The target is a transposase from Clostridia, with the sequence: MRIWGKVIKNNKIIKDEVVISDGEGSYQDNLKLCIKELCYKLDISKPYWLPPNVKEYNRRRKTTFNENHFIDEIDFDKFIIEEISSEEN

The starting antibody Fv (heavy chain H:, light chain L:, each numbered sequentially) is: VH: EVQLVESGGGLVQPGGSLRLSCAASGFTISRSVVSWVRQAPGKGLEWVSVIDRGGDTYYADSVKGRFTISRHNSKNTLYLQMNSLRAEDTAVYYCARRREGLDVWGQGTTVTVSS VL: DIVMTQSPSFLSASVGDRVTITCRASQGFLKDLAWYQQKPGKAPKLLIYADDTLQSGVPSRFSGSGSGTEFTLTISSLQPEDFATYYCQQDVSIFIVTFGQGTKLEIK

In silico complex, binder last:
């Protein structure tokens, strides 16, 4: 599993990371670990998943989080995650 | 140091009212998510109410319509107005800051609803 | 409401034992679990958040694990000061939480 995380401010990517998890457990277990590592590397709080995020991710393997998805205040506009294939750039 | 201190507990008759206070120090209440959690004697923890950074309020079904959470930003203080009190509202009331988990708790204030 | 069920409700163990407390939660997509310790007459104390992350100042003998609907708190070598009641907690929504009913740990 490869997950690309992007932090957006003023319509610009200000930082991004790609993380990999091939551990034991379900797809959701590995996704949870990837998001934890992304947030650590990007130095941001973890977002809370709302029903629209779950629906969007299940359909597109991509979803966007904004200030409404964070318990703590954020200093960026959006955090976007997307599953990517190892054979595409 | 980060601290929360509850006050305003006491003995009150059923149907009465009481207002709890939670004074914060070392952090800003208006920029935080702070909750009320209660514990009846010999029982477990029960989430009661929360106010978010934007001022939106949320309540447990057991207190909805009777309790009102609020804050005074310049006093850095959280409040719980409790009306139409019942015997089952008897508990220790804690305020707690929510981050990834409830990381800061006050010492609690005791509310007893008894004839 | 999400229902949190802890087991066992009571546990008796000796100093040095490995202790495991289990929390079963309602199904939830990517929801996090927290663990709290409460000693008699004291406020609860956060031990573990995000399933397995130790809160600052918590001894390394405490650990959290699990996924989906099944989570565990483990104390690898029980100490006398670990006598307490333990609660798990999960989110109902972004600001609303729910607690398990608690597990009372007694030291023999």
């Amino acid at each position: 599993m490869r997950i690309w995380g992007k932090v957006i401010k003023n319509n610009k990517i200000i930082k991004d990371e790609v993380v990999i998890s091939d551990g034991e457990g379900s797809y959701q277990d590995n996704l949870k670990l990837c998001i934890k590592e992304l947030c650590y590397k990007l130095d941001i709080s973890k977002p809370y998943w709302l029903p629209p995020n779950v629906k969007e991710y299940n359909r597109r393997r991509k979803t966007t989080f904004n200030e409404n998805h964070f318990i703590d205040e954020i200093d960026f506009d959006k955090f976007i995650i997307e599953e990517i294939s190892s054979e595409e750039n | 140091e980060v601290q929360l201190v509850e006050s305003g507990g006491g003995l009150v008759q059923p149907g009465g009212s009481l207002r709890l206070s939670c004074a914060a120090s070392g952090f800003t209440i208006s920029r935080s998510v702070v909750s009320w959690v209660r514990q009846a004697p010999g029982k477990g923890l029960e989430w009661v109410s929360v106010i978010d950074r934007g001022g939106d309020t949320y309540y447990a079904d057991s207190v909805k319509g009777r309790f009102t959470i609020s804050r005074h930003n310049s006093k850095n203080t959280l409040y719980l107005q409790m009306n139409s009190l019942r015997a089952e509202d008897t508990a220790v009331y804690y305020c707690a800051r929510r981050r990834e988990g409830l990381d800061v708790w006050g010492q609690g204030t005791t509310v007893t609803v008894s004839s | 409401d999400i229902v949190m069920t802890q087991s066992p409700s009571f546990l008796s163990a000796s100093v040095g034992d490995r202790v495991t407390i289990t929390c079963r939660a309602s199904q939830g997509f990517l929801k996090d679990l927290a663990w709290y310790q409460q000693k008699p007459g004291k406020a609860p104390k956060l031990l573990i958040y995000a399933d397995d992350t130790l809160q600052s100042g918590v001894p390394s003998r405490f650990s959290g694990s699990g996924s989906g609907t099944e989570f565990t708190l483990t104390i690898s070598s029980l100490q006398p000061e670990d006598f307490a009641t333990y609660y798990c907690q999960q989110d109902v929504s972004i600001f609303i939480v729910t607690f398990g009913q608690g597990t009372k740990l007694e030291i023999k």

All structures and effects described here come from computation, and none has been measured experimentally.

## Candidate 1

What happens with L:alanine 50 to tyrosine, L:serine 93 to aspartate and L:isoleucine 94 to methionine?

Prediction: The calculation favors this candidate, which becomes the current lead. L:Ala50 only grazes the target, whereas L:Tyr50 rests against target Lys46 (target residues carry no prefix) and hydrogen-bonds to its backbone. L:Met94 keeps isoleucine's contacts with Tyr48 and His69 and also reaches Phe70 and Ile71. Position 93 stays peripheral, so fuller packing at the other two sites is the likely benefit.

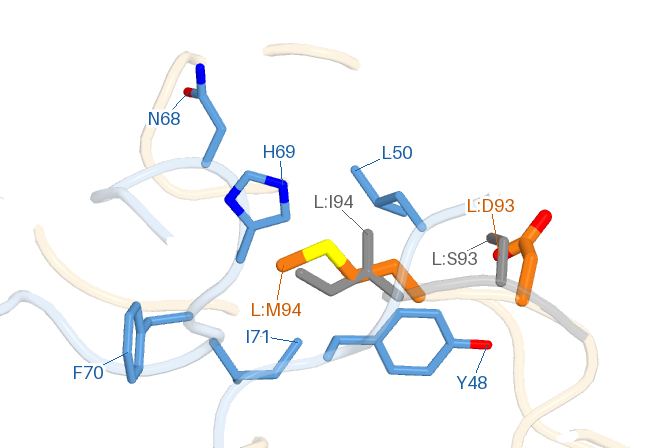
L:isoleucine 94 to methionine and L:serine 93 to aspartate near Tyr48 and His69 to Ile71, with old side chains gray, new ones orange and target residues blue. Throughout, dashed lines are the polar contacts of just the one model drawn; a bond that most other predictions lack is treated as absent in the text.

## Candidate 2

How does the lead respond to L:phenylalanine 29 to tyrosine, L:leucine 33 to serine and L:aspartate 91 to glutamine?

Prediction: Predicted binding is improved, and all three mutations carry forward. L:Tyr29 retains Gln28 and Val54 but leaves Trp49, L:Gln91 lies against Tyr48 as aspartate did, and position 33 makes no lasting contact. Framework residues L:Ser67 and L:Gly68 gain hydrogen bonds to Asp29, which may explain the improvement, though no single mutation can be credited.

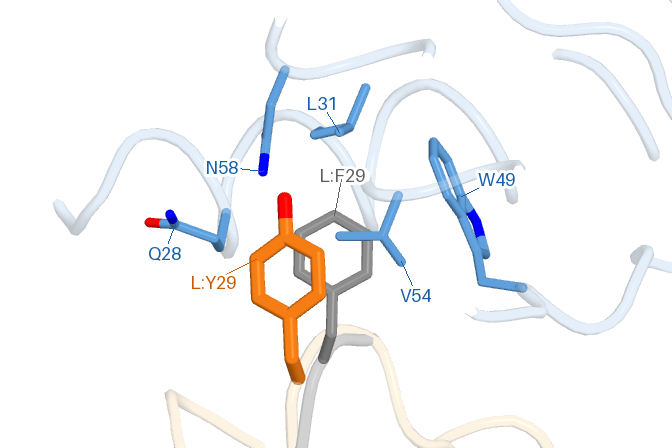
L:phenylalanine 29 to tyrosine beside Gln28, Trp49 and Val54.

## Candidate 3

What follows from H:arginine 31 to histidine, L:threonine 53 to asparagine and L:aspartate 93 to isoleucine?

Prediction: This candidate is predicted to bind far worse. In the lead, H:Arg31 forms a salt bridge with Glu73, L:Thr53 hydrogen-bonds to Lys36, and L:Asp93 skims Tyr48. Mostly neutral histidine would probably forfeit the bridge, but the variant cannot be placed reliably, so its contacts are unknown.

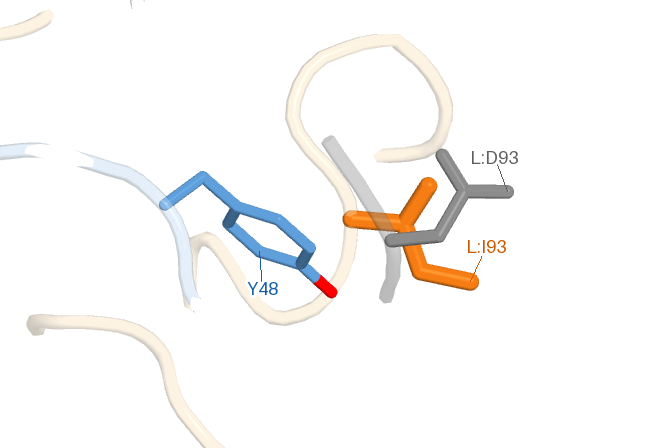
L:aspartate 93 to isoleucine near Tyr48, with the variant superimposed on the lead's pose.

## Candidate 4

What comes of H:glutamate 100 to lysine, L:tyrosine 50 to aspartate and L:aspartate 93 to serine?

Prediction: Predicted binding is essentially unchanged, and the lead stays. L:Asp50 gives up tyrosine's packing and hydrogen bond at Lys46, while position 93 remains marginal. H:Lys100 finds no steady partner but removes a negative charge from beside Asp72. Relief of that repulsion may offset the lost tyrosine.

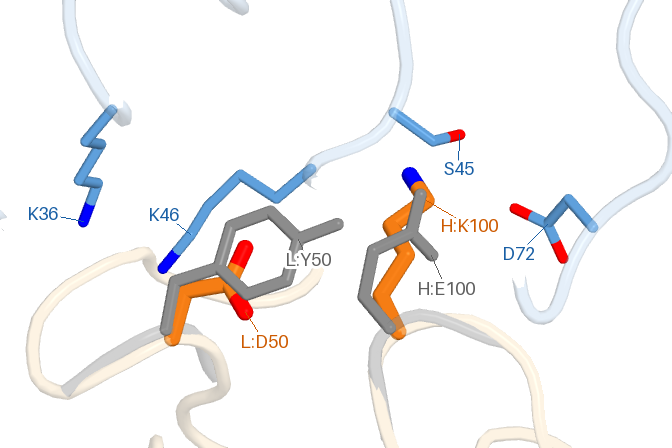
L:tyrosine 50 to aspartate and H:glutamate 100 to lysine, with Lys36, Lys46 and Asp72.

## Candidate 5

How do H:arginine 53 to histidine, H:arginine 98 to phenylalanine and L:aspartate 52 to isoleucine fare?

Prediction: They are strongly disfavored by the calculation. In the lead, H:Arg53 hydrogen-bonds to the backbone from Phe70 to Asp72, H:Arg98 leans on Ile71, and L:Asp52 pairs with Lys36. No trustworthy pose emerges, but isoleucine cannot form that salt bridge, and histidine lacks arginine's reach.

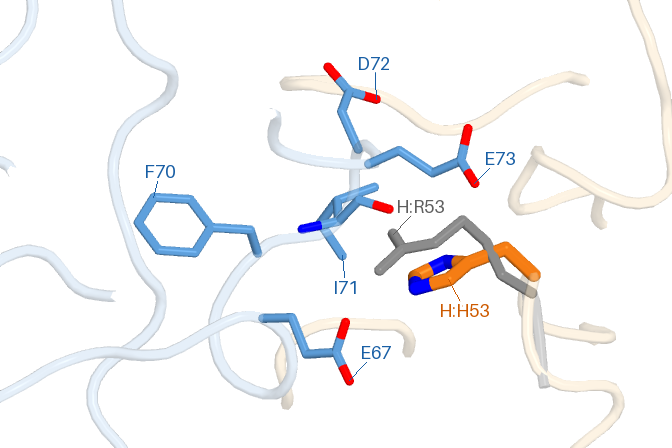
H:arginine 53 to histidine near Phe70 to Glu73, with the variant overlaid on the lead's pose.

## Candidate 6

What about L:leucine 30 to threonine, L:tyrosine 50 to arginine and L:phenylalanine 95 to tyrosine?

Prediction: Predicted binding is greatly reduced. The lead sets L:Leu30 against Leu31, Lys32 and Trp49, L:Tyr50 against Lys46, and L:Phe95 against Ile71. Threonine offers less nonpolar surface and arginine might repel Lys46, though the modelled complex is too uncertain to confirm either explanation.

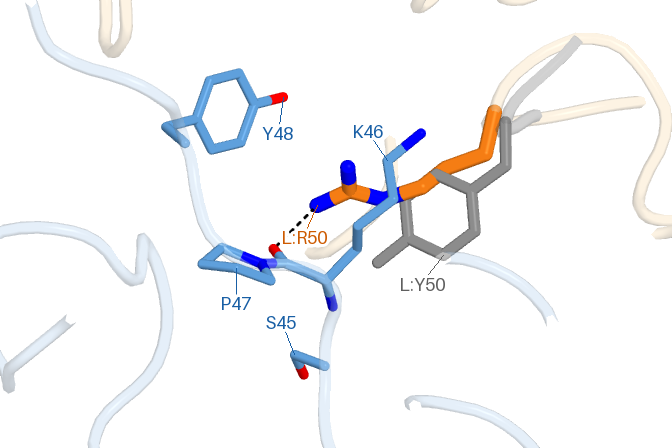
L:tyrosine 50 to arginine beside Ser45, Lys46, Pro47 and Tyr48.

## Candidate 7

What is the effect of H:arginine 53 to histidine, L:leucine 30 to isoleucine and L:threonine 53 to glycine?

Prediction: The calculation heavily disfavors this set. H:His53 keeps backbone hydrogen bonds to Phe70 and Ile71 but loses Asp72 and Glu73. L:Ile30 loses leucine's packing, perhaps because it branches closer to the backbone, and L:Gly53 has no hydroxyl for Lys36. Contacts with Asp29, Lys46 and Val54 also slip.

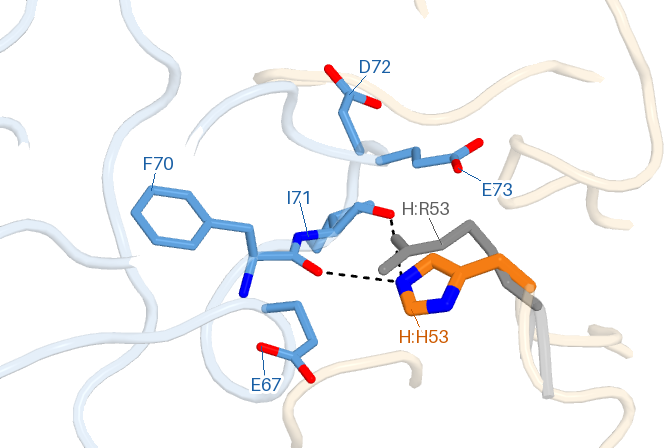
H:arginine 53 to histidine, with Glu67 and Phe70 to Glu73.

## Candidate 8

What results from L:aspartate 52 to histidine, L:aspartate 93 to leucine and L:methionine 94 to arginine?

Prediction: Much worse binding is predicted. L:His52 loses the Lys36 salt bridge, and L:Leu93 has no stable contact. L:Arg94 touches Asn68 and hydrogen-bonds to its backbone but abandons Tyr48, His69, Phe70 and Ile71, suggesting that this largely nonpolar patch suits a charge poorly. The framework bonds to Asp29 also disappear.

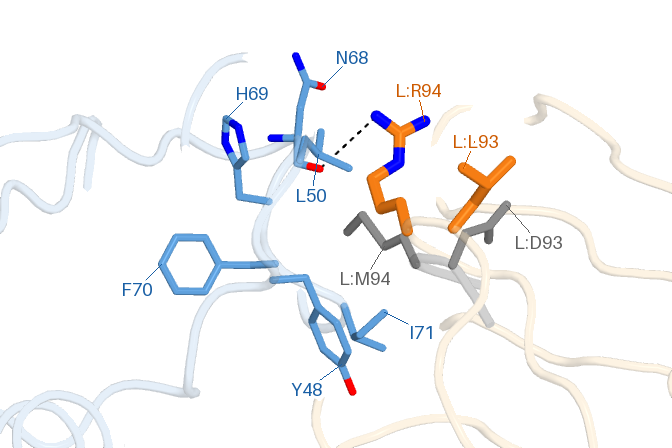
L:methionine 94 to arginine and L:aspartate 93 to leucine near Tyr48 and Asn68 to Ile71.

## Candidate 9

Where do H:arginine 98 to threonine, L:leucine 30 to serine and L:tyrosine 50 to leucine take the design?

Prediction: Predicted binding is sharply reduced. H:Thr98 still meets Ile71, and L:Leu50 still meets Lys46, though without tyrosine's hydrogen bond. Small, polar L:Ser30 merely brushes Asp29 and Lys32, where leucine nestled among Leu31, Lys32 and Trp49. These losses apparently outweigh new hydrogen bonds elsewhere to Glu67 and Tyr48.

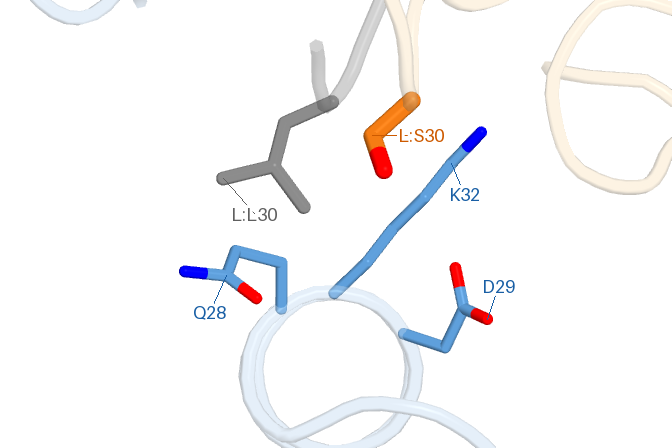
L:leucine 30 to serine near Gln28, Asp29 and Lys32, with the old binder superimposed on the new pose.

## Candidate 10

What happens with L:tyrosine 50 to alanine, L:aspartate 93 to serine and L:methionine 94 to leucine?

Prediction: The variant is predicted to bind worse. L:Ala50 exchanges the Lys46 contacts for a backbone hydrogen bond to Lys36, and L:Ser93 stays peripheral. L:Leu94 covers methionine's patch except Asn68, which may limit the damage. H:Arg99 and L:Phe95 lose their packing against Asp72 and Ile71, respectively.

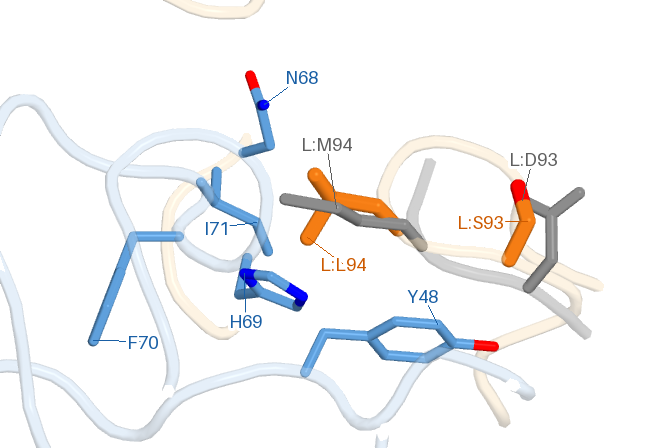
L:methionine 94 to leucine and L:aspartate 93 to serine beside Tyr48 and Asn68 to Ile71.

## Candidate 11

How does the lead take H:arginine 53 to histidine, H:arginine 99 to lysine and L:tyrosine 29 to arginine?

Prediction: This combination is strongly disfavored by the calculation. H:His53 holds only the Ile71 backbone, and L:Arg29 loses the ring's packing against Gln28 and Val54. H:Lys99 keeps its charge yet loses the Asp72 salt bridge, suggesting that arginine's longer reach and broad guanidinium group matter.

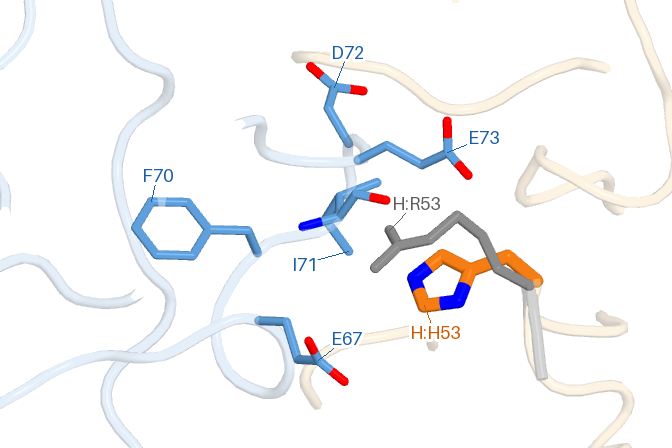
H:arginine 53 to histidine alongside Phe70, Ile71, Asp72 and Glu73.

## Candidate 12

What comes of L:lysine 31 to proline, L:valine 92 to glutamate and L:valine 97 to isoleucine?

Prediction: This candidate is predicted to bind better and becomes the current lead. The mutated residues' contacts do not explain why: L:Pro31 keeps the backbone hydrogen bond to Lys32, position 92 still grazes Tyr48, and position 97 has no steady partner. Elsewhere, H:Arg53 bonds to the Glu67 backbone, H:Arg98 bonds to Tyr48, and L:Tyr29 trades Gln28 for Trp49, while L:Gln91 and L:Phe95 lose packing. Proline may stiffen its loop, or removing a positive charge near Lys32 may help.

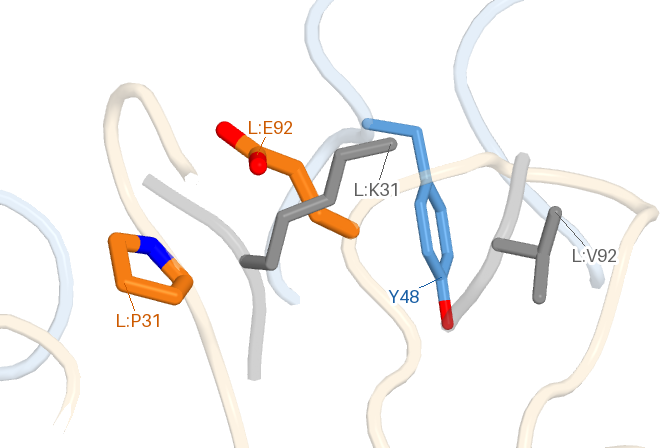
L:lysine 31 to proline and L:valine 92 to glutamate, shown with Tyr48.

## Candidate 13

What follows from H:arginine 99 to lysine, L:aspartate 32 to glutamate and L:methionine 94 to asparagine?

Prediction: Predicted binding is greatly reduced. L:Glu32 preserves the salt bridge to Lys46, but H:Lys99 again fails to form one with Asp72. Shorter, polar L:Asn94 leaves methionine's broad patch and only skims Tyr48. These latter two losses are the likely causes.

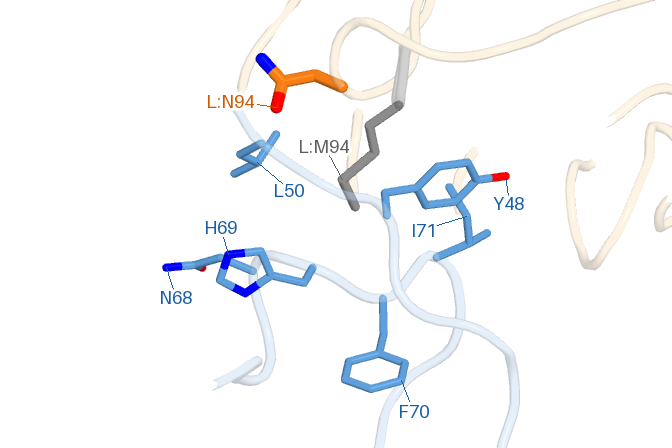
L:methionine 94 to asparagine near Tyr48 and Asn68 to Ile71.

## Candidate 14

How do H:arginine 53 to isoleucine, H:glutamate 100 to tyrosine and L:glutamine 91 to valine fare?

Prediction: The calculation disfavors them. H:Ile53 touches Glu73, but its side chain cannot supply arginine's hydrogen bonds to the target backbone. H:Tyr100 removes the like charge near Asp72 and rests on Ser45, while L:Val91 sits more snugly on Tyr48. Those gains may partly compensate.

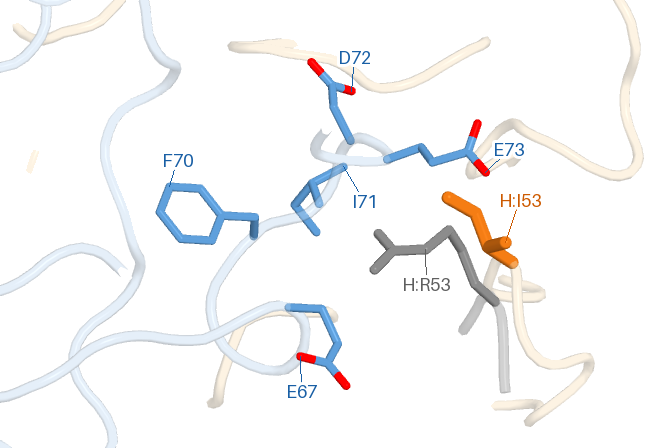
H:arginine 53 to isoleucine beside Glu67 and Phe70 to Glu73.

## Candidate 15

What is the effect of L:tyrosine 29 to tryptophan, L:aspartate 52 to tyrosine and L:glutamate 92 to phenylalanine?

Prediction: Worse binding is predicted. L:Trp29 keeps Trp49 and Val54 and adds Gln28, but loses tyrosine's packing and hydrogen bond at Asn58. L:Tyr52 lies against Leu33 and Lys36 in place of the Lys36 salt bridge, and position 92 remains marginal. Extra aromatic surface seems not to repay the lost polar interactions.

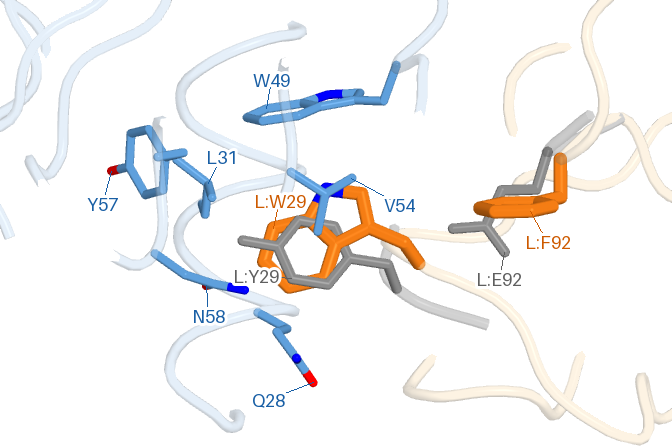
L:tyrosine 29 to tryptophan and L:glutamate 92 to phenylalanine, with Gln28, Trp49, Val54 and Asn58.

## Candidate 16

What about H:arginine 98 to tyrosine, L:leucine 30 to valine and L:tyrosine 50 to threonine?

Prediction: The design is predicted to bind far worse. The lead uses H:Arg98 at Tyr48 and Ile71, L:Leu30 among Gln28, Leu31, Lys32 and Trp49, and L:Tyr50 at Lys46. Valine and threonine may be too short for their sites, but without a dependable pose this remains conjecture.

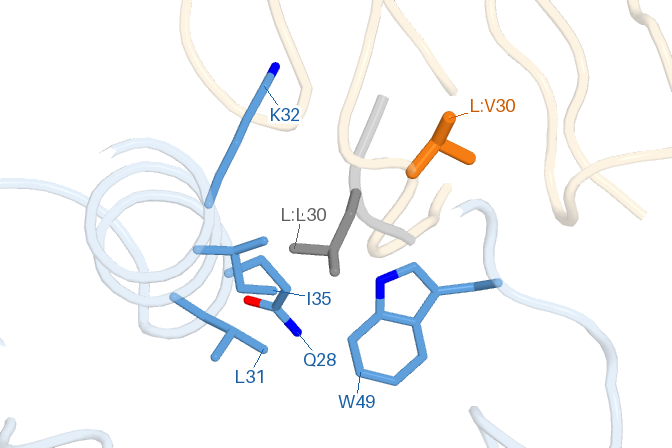
L:leucine 30 to valine among Gln28, Leu31, Lys32, Ile35 and Trp49.

## Candidate 17

What results from L:tyrosine 29 to aspartate, L:tyrosine 50 to leucine and L:aspartate 52 to glutamate?

Prediction: The calculation strongly disfavors this candidate. L:Asp29 loses the ring's hold on Trp49, Val54 and Asn58, and L:Leu50 scarcely reaches Lys46. Hydrogen bonds elsewhere to Tyr48 and target Asp29 also go. Because L:Glu52 maintains the Lys36 salt bridge, the missing tyrosines are the likelier explanation.

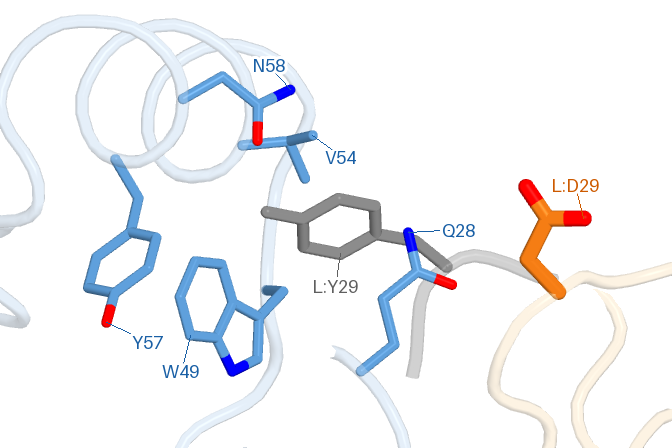
L:tyrosine 29 to aspartate near Trp49, Val54 and Asn58.

## Candidate 18

How does the lead respond to H:arginine 31 to glycine, H:arginine 99 to tryptophan and L:glutamate 92 to aspartate?

Prediction: Predicted binding is much reduced. H:Gly31 loses Glu73 entirely, H:Trp99 touches Asp72 without pairing with its charge, and position 92 still only brushes Tyr48. Losing the salt bridges to this acidic loop probably outweighs new light-chain contacts with Gln28 and Lys32.

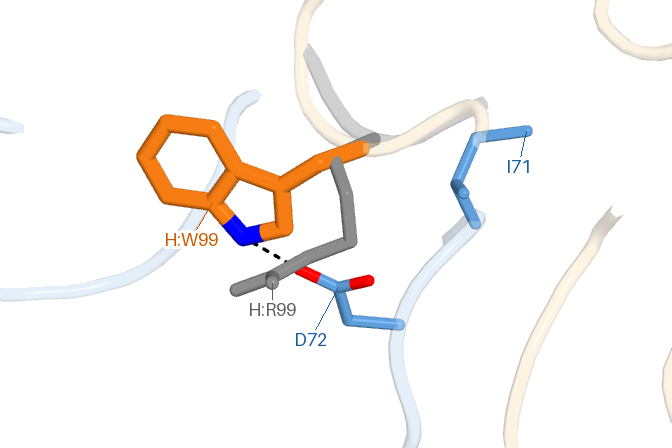
H:arginine 99 to tryptophan beside Ile71 and Asp72.

## What the predictions favor

Candidate 12 is the best design overall and is predicted to bind far better than the start. It combines the mutations of candidates 1, 2 and 12: VH: EVQLVESGGGLVQPGGSLRLSCAASGFTISRSVVSWVRQAPGKGLEWVSVIDRGGDTYYADSVKGRFTISRHNSKNTLYLQMNSLRAEDTAVYYCARRREGLDVWGQGTTVTVSS VL: DIVMTQSPSFLSASVGDRVTITCRASQGYLPDSAWYQQKPGKAPKLLIYYDDTLQSGVPSRFSGSGSGTEFTLTISSLQPEDFATYYCQQQEDMFIITFGQGTKLEIK

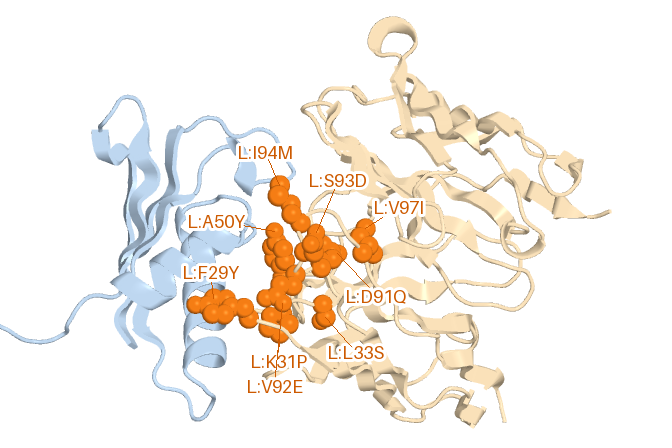
The whole final complex, with the target pale blue, the binder pale orange and side chains that differ from the start as orange spheres.

Because the mutations come in groups, preferences at single positions are inferences. At the target's acidic loop, the predictions favor arginines: H:Arg31 for Glu73, H:Arg99 for Asp72, and H:Arg53 for the backbone of Glu67 and Phe70 to Asp72. Nearby, H:Arg98 spans Tyr48 and Ile71. The target's lysines call for acidic or polar partners, with L:Asp32 at Lys46, L:Asp51 at Lys32, and L:Asp52 and L:Thr53 at Lys36.

For packing, the calculation favors an aromatic ring like L:Tyr29 over Trp49 and Val54, L:Leu30 between Trp49 and the helix bearing Leu31, and a flexible nonpolar chain like L:Met94 across Tyr48 and Asn68 to Ile71. L:Tyr50 appears useful at Lys46, although one candidate loses it without a net predicted cost. Light-chain positions 92 and 93 contribute little direct contact.

The changes to avoid, according to these predictions, are replacing the interface arginines (even with lysine at H:Arg99), removing the charge of L:Asp52, shortening or reshaping L:Leu30, and putting charged or small polar side chains in place of L:Tyr29 or L:Met94.